Engineer: The target is a bacterial Type I restriction modification DNA specificity domain-containing protein, possibly just one domain of it.

Target sequence: MAFETLYSKAGEGGTPTTSNTEFYDNGSIPFIKIDDLSNKYLSANKDYITELGLKKSSAWLIPTHSIIYSNGATIGAISINKYPVCTKQGILGIVPNTNIDVEFLYYFMQSSYFQKEVERVVTEGTMKTAYLKDINHIKCPIPDLDRQKEISHLLSVLSLKEDVERQLLQKYQIQKQYLLRKMFI

Starting minibinder: SIEDLFDEIEELLEKLSDSPDTKPVVKNLLRKVKEVMKNGSSPDALKKVVQQFLDDMLEIFEDDDDDDDDD

Backbone model:
């Protein structure tokens, strides 16, 4: 099924005119930039815009539990929002349909398959860009919702950070030492 | 706890190992995770194992959309 069938709304954000302090000062709406896309779930916000900034720009309020995906500069940076946010230009908001698990979509869009398909539609220029209109045609082999949730849960457990890998190795070495002691009585 | 994490992984793998197509992919994932843990590989080694697992599962899902020719 085509990528465009996975969402109810998608689009780039927009940057309110930066010289107008009424769009930024005392703003309460989180405004997402590329540097914020380092974690699976968005954490602390650095930047905010005002409701006036939202109204007077091409920014739009992305509802909770959406994909936040960089389609320019650092193509492929990705996070999920836990509260409504706006993004700068070059960062897509993707609001999944009800039959699409947002965590599965988060992992799917990081798969080697999806990354290769995005690379095929990158437009060359001063800066590489993967436009949504081209991403929309990528064929996505998506299973039913129950299967999506099973896989995303497993991947979440396995993708626990470097600490998980180190902790598992330490546990394996401790178990190995324990078994060796038992063999000597 | 780390022991609880291993138990959770095994339970999740059992749920995914529900067909002749998924069983070998799940078994290979478990084997590769154990190899990464044993050899003390870089942090990126586990990421590669996870990505390969997802790609293998996606190929199964793609084949399920095809005709009735399964054998």
């Amino acid at each position: 099924m085509a990528f465009e069938t996975l969402y109810s709304k998608a689009g780039e954000g927009g940057t309110p005119t930066t010289s107008n302090t009424e769009f930024y000062d005392n703003g309460s709406i989180p405004f997402i930039k590329i540097d914020d896309l380092s974690n699976k779930y968005l954490s602390a916000n650095k930047d905010y815009i005002t409701e006036l900034g939202l109204k007077k720009s091409s920014a739009w309020l992305i509802p909770t539990h959406s994909i936040i995906y960089s389609n320019g500069a650092t193509i492929g940076a990705i996070s999920i929002n836990k509260y409504p946010v706006c993004t700068k230009q070059g960062i897509l908001g993707i609001v999944p349909n009800t039959n699409i698990d947002v965590e599965f979509l988060y992992y799917f869009m990081q798969s080697s398959y999806f990354q290769k398909e995005v690379e095929r539609v990158v437009t060359e220029g001063t800066m590489k860009t993967a436009y949504l209109k081209d991403i929309n045609h990528i064929k996505c082999p998506i299973p039913d919702l129950d299967r999506q949730k099973e896989i995303s849960h497993l991947l979440s457990v396995l993708s626990l950070k470097e600490d998980v890998e180190r902790q598992l190795l330490q546990k394996y070495q401790i178990q190995k030492q324990y078994l060796l002691r038992k063999m000597f009585i | 706890s780390i022991e609880d994490l291993f138990d959770e992984i095994e339970e999740l793998l059992e749920k995914l190992s529900d067909s002749p197509d998924t069983k070998p992919v799940v078994k290979n994932l478990l084997r590769k995770v154990k190899e990464v843990m044993k050899n003390g590989s870089s942090p990126d080694a586990l990421k590669k194992v996870v990505q390969q697992f997802l790609d293998d599962m996606l190929e199964i899902f793609e084949d399920d959309d095809d005709d009735d020719d399964d054998d």

Analyst: Every structure and binding outcome here is a prediction, with no measured affinity behind it.

Engineer: Binder I2 rests against target Q167, L168 and K171, and binder F61 against target P141, P143, R147 and I151. Is I2->A with F61->R an upgrade?

Analyst: No, it's a predicted downgrade. The complex can't be placed reliably, so contacts offer no explanation.

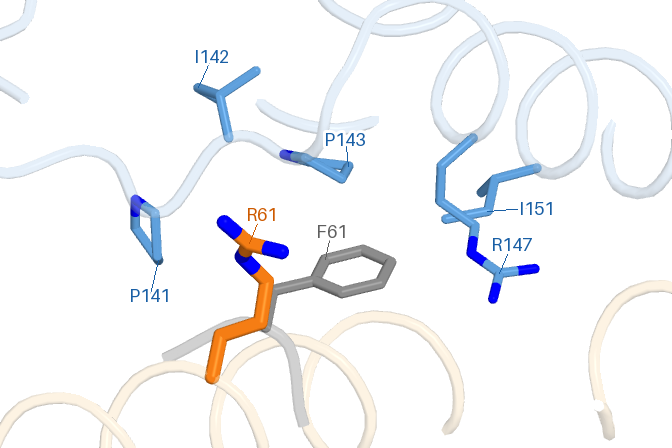
F61->R beside target P141, P143, R147 and I151, with the old side chain gray, the new one orange and target residues blue. The close-ups each come from a single predicted structure, whose polar contacts are dashed; the text counts only contacts that most of the models share.

Engineer: Binder V50 meets target L155 and L158, while binder D65 has no lasting contact. Would V50->G with D65->E change binding?

Analyst: Yes, it's predicted to be much stronger, and this becomes the working design. G50 only grazes those leucines, E65 hydrogen-bonds to the backbone of target M1, and binder L54 gains target F104. Removing bulk may let the third helix settle closer, though either swap could be responsible.

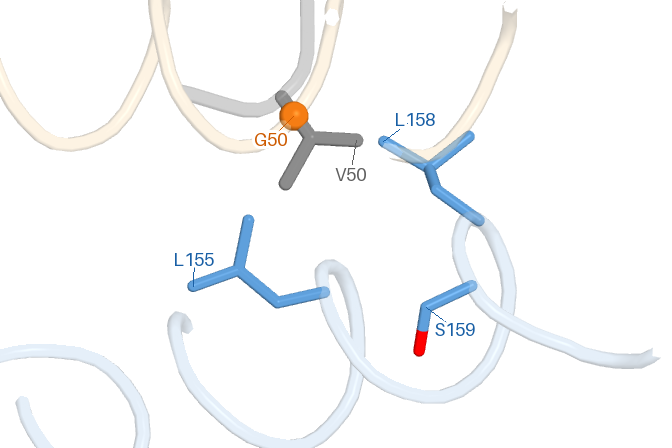
V50->G near target L155, L158 and S159.

Engineer: Binder L12 lies against target H153 and L154, and F61 still has its original partners. Does L12->I with F61->K damage binding?

Analyst: It does; predicted binding suffers. I12 keeps the same neighbors, but K61 disengages and binder E62 loses target P141. That points toward the lysine, perhaps repelled by target R147.

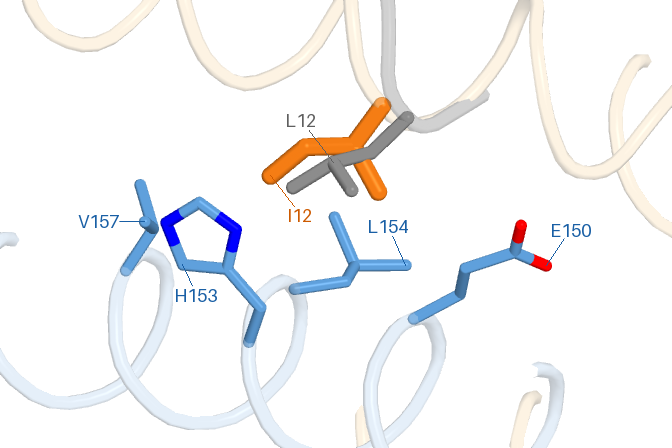
L12->I near target E150, H153, L154 and V157.

Engineer: Binder M37 just brushes target E165. Does M37->V help or hurt, alongside F61->L at the target's proline patch?

Analyst: Neither, as modelled. V37 loses touch, and L61 keeps target P141 and P143 while giving up R147 and I151. A smaller hydrophobic side chain seems adequate there.

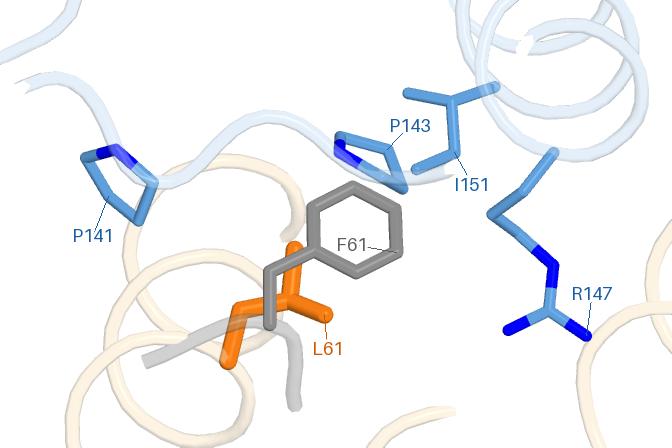
F61->L near target P141, P143, R147 and I151.

Engineer: Binder L16 now leans on target R147, and L12 on target H153 and L154. If the working design acquires L12->I and L16->I, which way would binding move?

Analyst: Upward, by prediction, so both carry forward. I12 keeps its partners, while I16 moves onto target E150 and I151. Binder D66 also gains a salt bridge to target K139. Isoleucine's branching may suit this target helix, though the swaps share the credit.

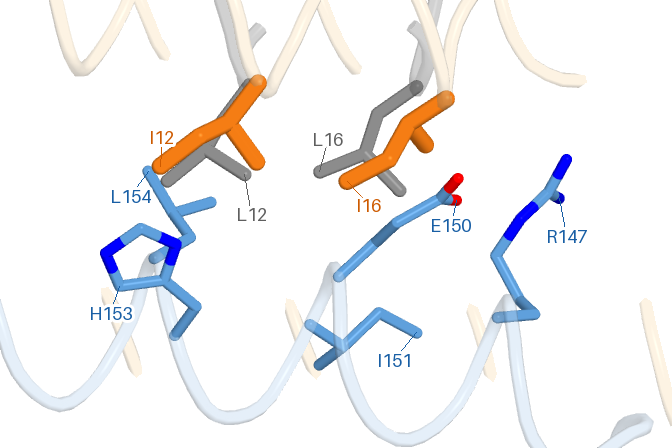
L12->I and L16->I along target R147, E150, I151, H153 and L154.

Engineer: Binder I16 touches target E150 and I151, and binder D44 hydrogen-bonds through its backbone to the like-charged target E162. Binder D55 hydrogen-bonds to target S112 and the backbone of S112 and Y113. Up, down or flat for I16->W, D44->N and D55->Y?

Analyst: Far down, in the predictions. N44 keeps its bond and W16 adds one to target E150, but Y55 loses the aspartate's hydrogen bonds, and binder I12 leaves target H153 and L154. Lost polar anchoring and crowding by tryptophan are both plausible.

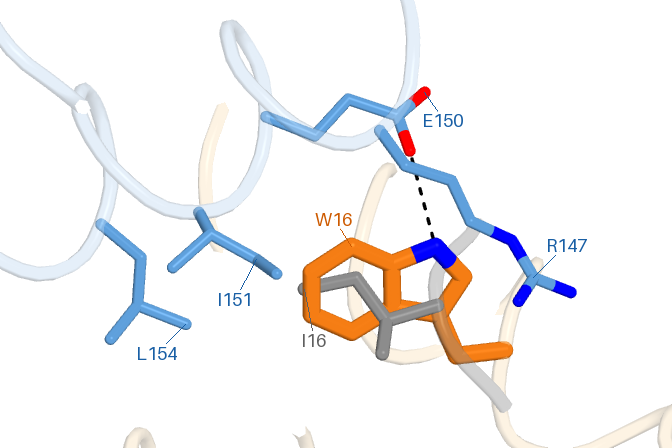
I16->W near target R147, E150, I151 and L154.

Engineer: Binder E8 hydrogen-bonds to target H153, and binder M57 skims target R147. Is E8->Y with M57->L an upgrade?

Analyst: No, it's a large predicted downgrade. Y8 keeps the bond and adds packing with target H153 and V157, while L57 reaches target I151. However, binder I9 loses target V157, and D44 its bond to target E162. The new local contacts may come at the cost of overall fit.

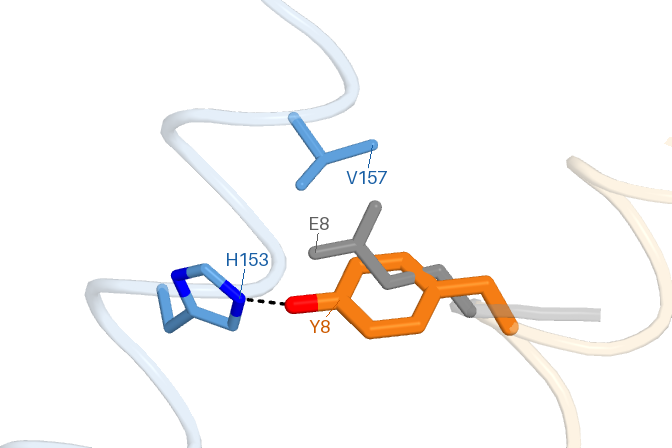
E8->Y beside target H153 and V157.

Engineer: Binder D18, in a loop, forms a salt bridge with target R147. Would D18->Y change binding, together with E8->S at the bond to target H153?

Analyst: Yes, it's expected to be much weaker. S8 loses contact, Y18 merely lies against the arginine, and binder F61 loses that arginine too. A ring probably substitutes poorly for the charge pair, although both polar links vanish together.

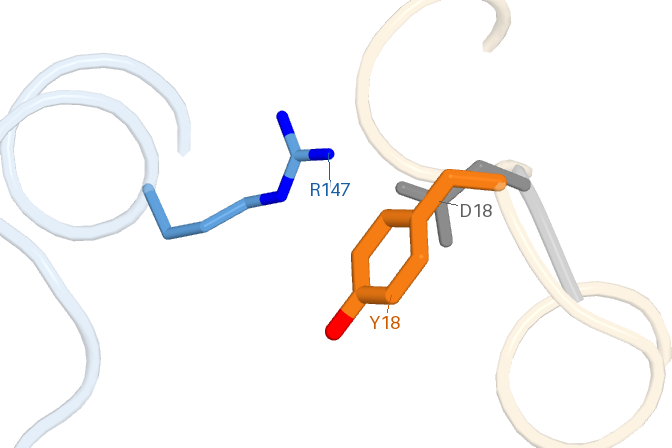
D18->Y beside target R147.

Engineer: Binder I12 meets target H153 and L154, G50 grazes target L155 and L158, and D55 bonds to target S112 and Y113. Does combining I12->V, G50->A and D55->N damage binding?

Analyst: It does; modelled binding suffers badly. V12 and A50 keep similar contacts, but binder L54 loses target F104. N55 still bonds to target S112, yet loses the backbone hydrogen bonds. Aspartate's charged oxygens probably accept those better, although the other swaps may contribute.

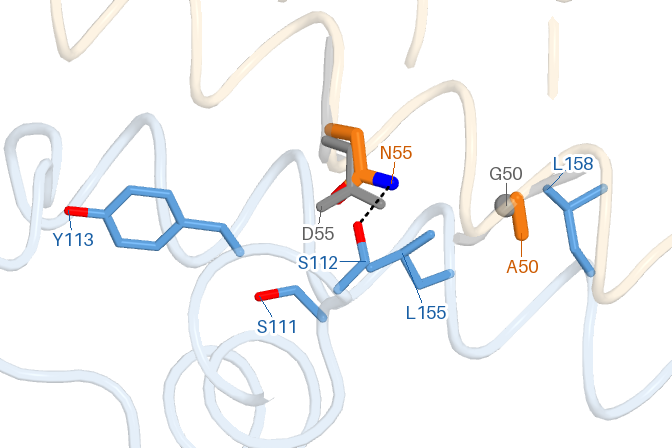
D55->N and G50->A near target S111, S112, Y113, L155 and L158.

Engineer: Binder L29 touches target L154, S41 brushes target E165, and F61 covers the prolines, R147 and I151 on the target. Does the variant with L29->V, S41->I and F61->E help or hurt?

Analyst: Neither; predicted binding is about level. V29 disengages, I41 remains marginal, and E61 lies along target P141, I142 and P143. So position 61 can accept a charge here, perhaps because a negative one suits nearby target R147.

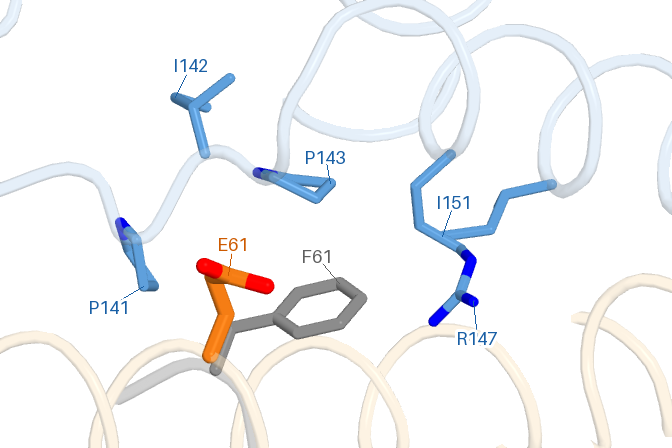
F61->E near target P141, I142, P143, R147 and I151.

Engineer: Binder I2 now only skims target K161, while L58 nestles against target F108 and P141. With I2->E and L58->K, where would binding go?

Analyst: Sharply downward, most likely, and no dependable arrangement is predicted. With I2 already peripheral, the likelier cause is putting lysine's charge against that hydrophobic patch.

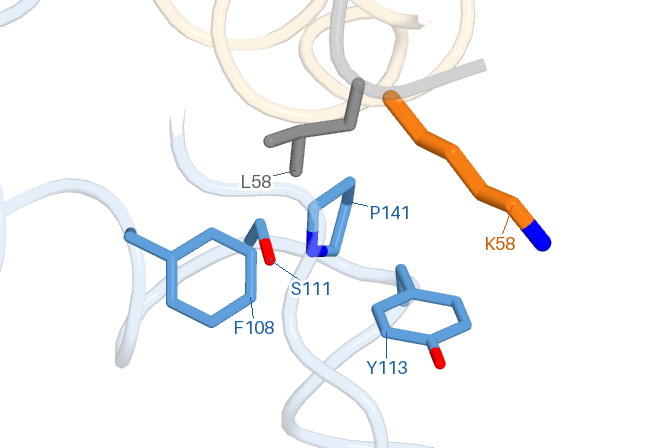
L58->K near target F108, S111, Y113 and P141.

Engineer: Binder L5 contacts target V157 and K161, L29 target L154, and E62 target P141. Up, down or flat for L5->F, L29->A and E62->A?

Analyst: Up, as computed, and all three join the working design. F5 keeps its partners and adds target L158, which binder I9 also gains. A29 loses contact, A62 retains target P141, and binder E8 drops its bond to target H153. The ring may fill this surface better, but no swap is isolated.

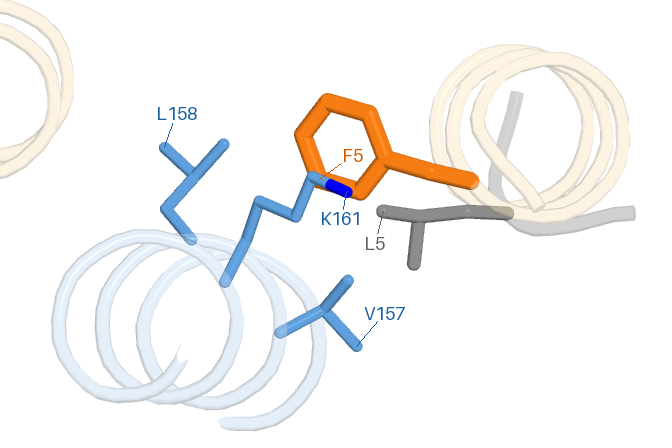
L5->F against target V157, L158 and K161.

Engineer: Binder D18 pairs with target R147, which F61 also touches. Is D18->R with F61->K an upgrade?

Analyst: No, it's a steep predicted downgrade. R18 disengages and K61 hardly reaches target P141. The binder shifts, with its F6 taking up target contacts as F5 loses L158 and K161. Added positive charges around target R147 plausibly push it away.

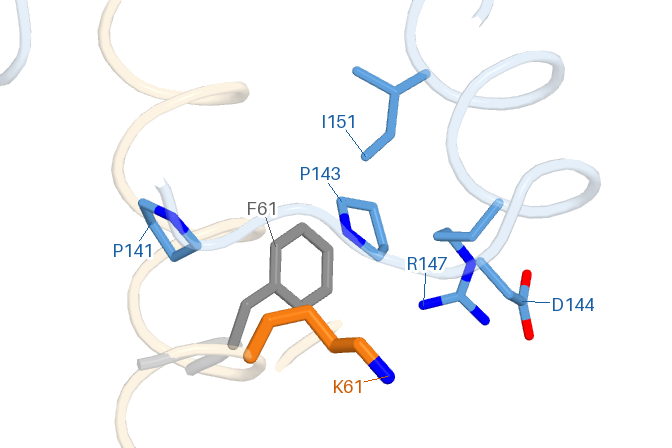
F61->K near target P141, P143, D144, R147 and I151.

Engineer: Would D55->N with F61->K change binding, given the aspartate's bonds to target S112 and Y113 and the ring's hold on the target prolines?

Analyst: Yes, it's predicted to be weaker. N55 only brushes target S112, K61 has no lasting partner, and the binder shifts again. Both swaps probably loosen the third helix's grip.

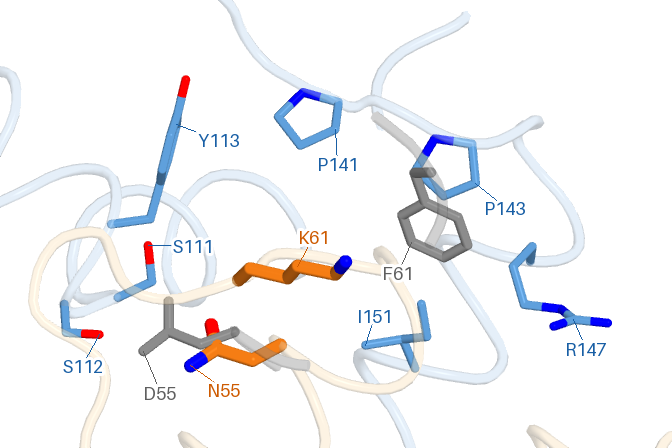
D55->N and F61->K near target S111, S112, Y113, P141, P143, R147 and I151.

Engineer: Binder I16 sits against target E150 and I151, and E65 now against target P141. Does I16->Y with E65->V damage binding?

Analyst: It does; expected binding falls a long way. Y16 keeps target E150 and hydrogen-bonds to the backbone of I151, but V65 disengages, and binder I9 loses target L154, V157 and L158. As with tryptophan, a large ring at 16 may pry the first helix away.

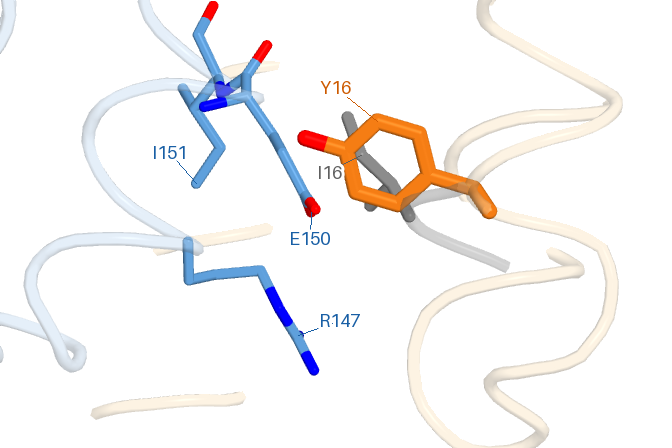
I16->Y near target R147, E150 and I151.

Engineer: Which design comes out best overall?

Analyst: The one carrying L5->F, L12->I, L16->I, L29->A, V50->G, E62->A and D65->E. It is predicted to bind far better than the start, with a confidently modelled interface.

Final sequence: SIEDFFDEIEEILEKISDSPDTKPVVKNALRKVKEVMKNGSSPDALKKVGQQFLDDMLEIFADDEDDDDDD

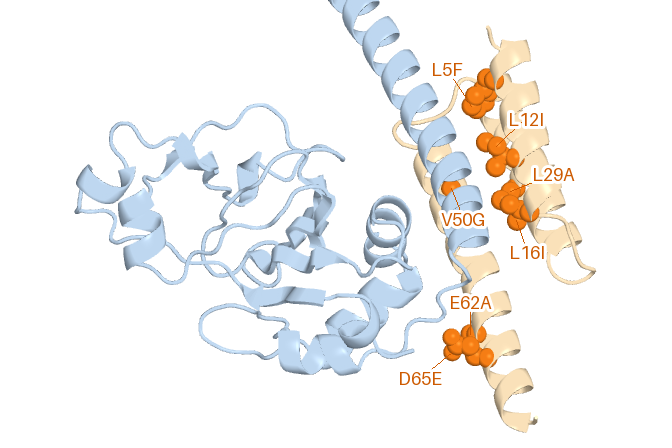
The whole final complex, with the target pale blue, the binder pale orange and side chains changed from the start as orange spheres.

Engineer: What does this target want from a binder?

Analyst: The predictions favor hydrophobic side chains on the binder's first helix, F5, I9, I12, L13 and I16, along the target helix from E150 to K161. On the binder's third helix, they favor F53, L54 and L58 covering target F104, Y107, F108, P141, I151 and L155, with tiny G50 nearby. Binder position 61 faces the target prolines with phenylalanine, though leucine and glutamate appear tolerated.

They also favor acidic anchors: binder D18 for target R147, and binder D55 for the backbone of target S112 and Y113. On the binder, avoid positive charges at 18, 58 and 61, large rings at 16, and replacing D55, even with asparagine. Since the swaps always come in groups, each preference remains an inference.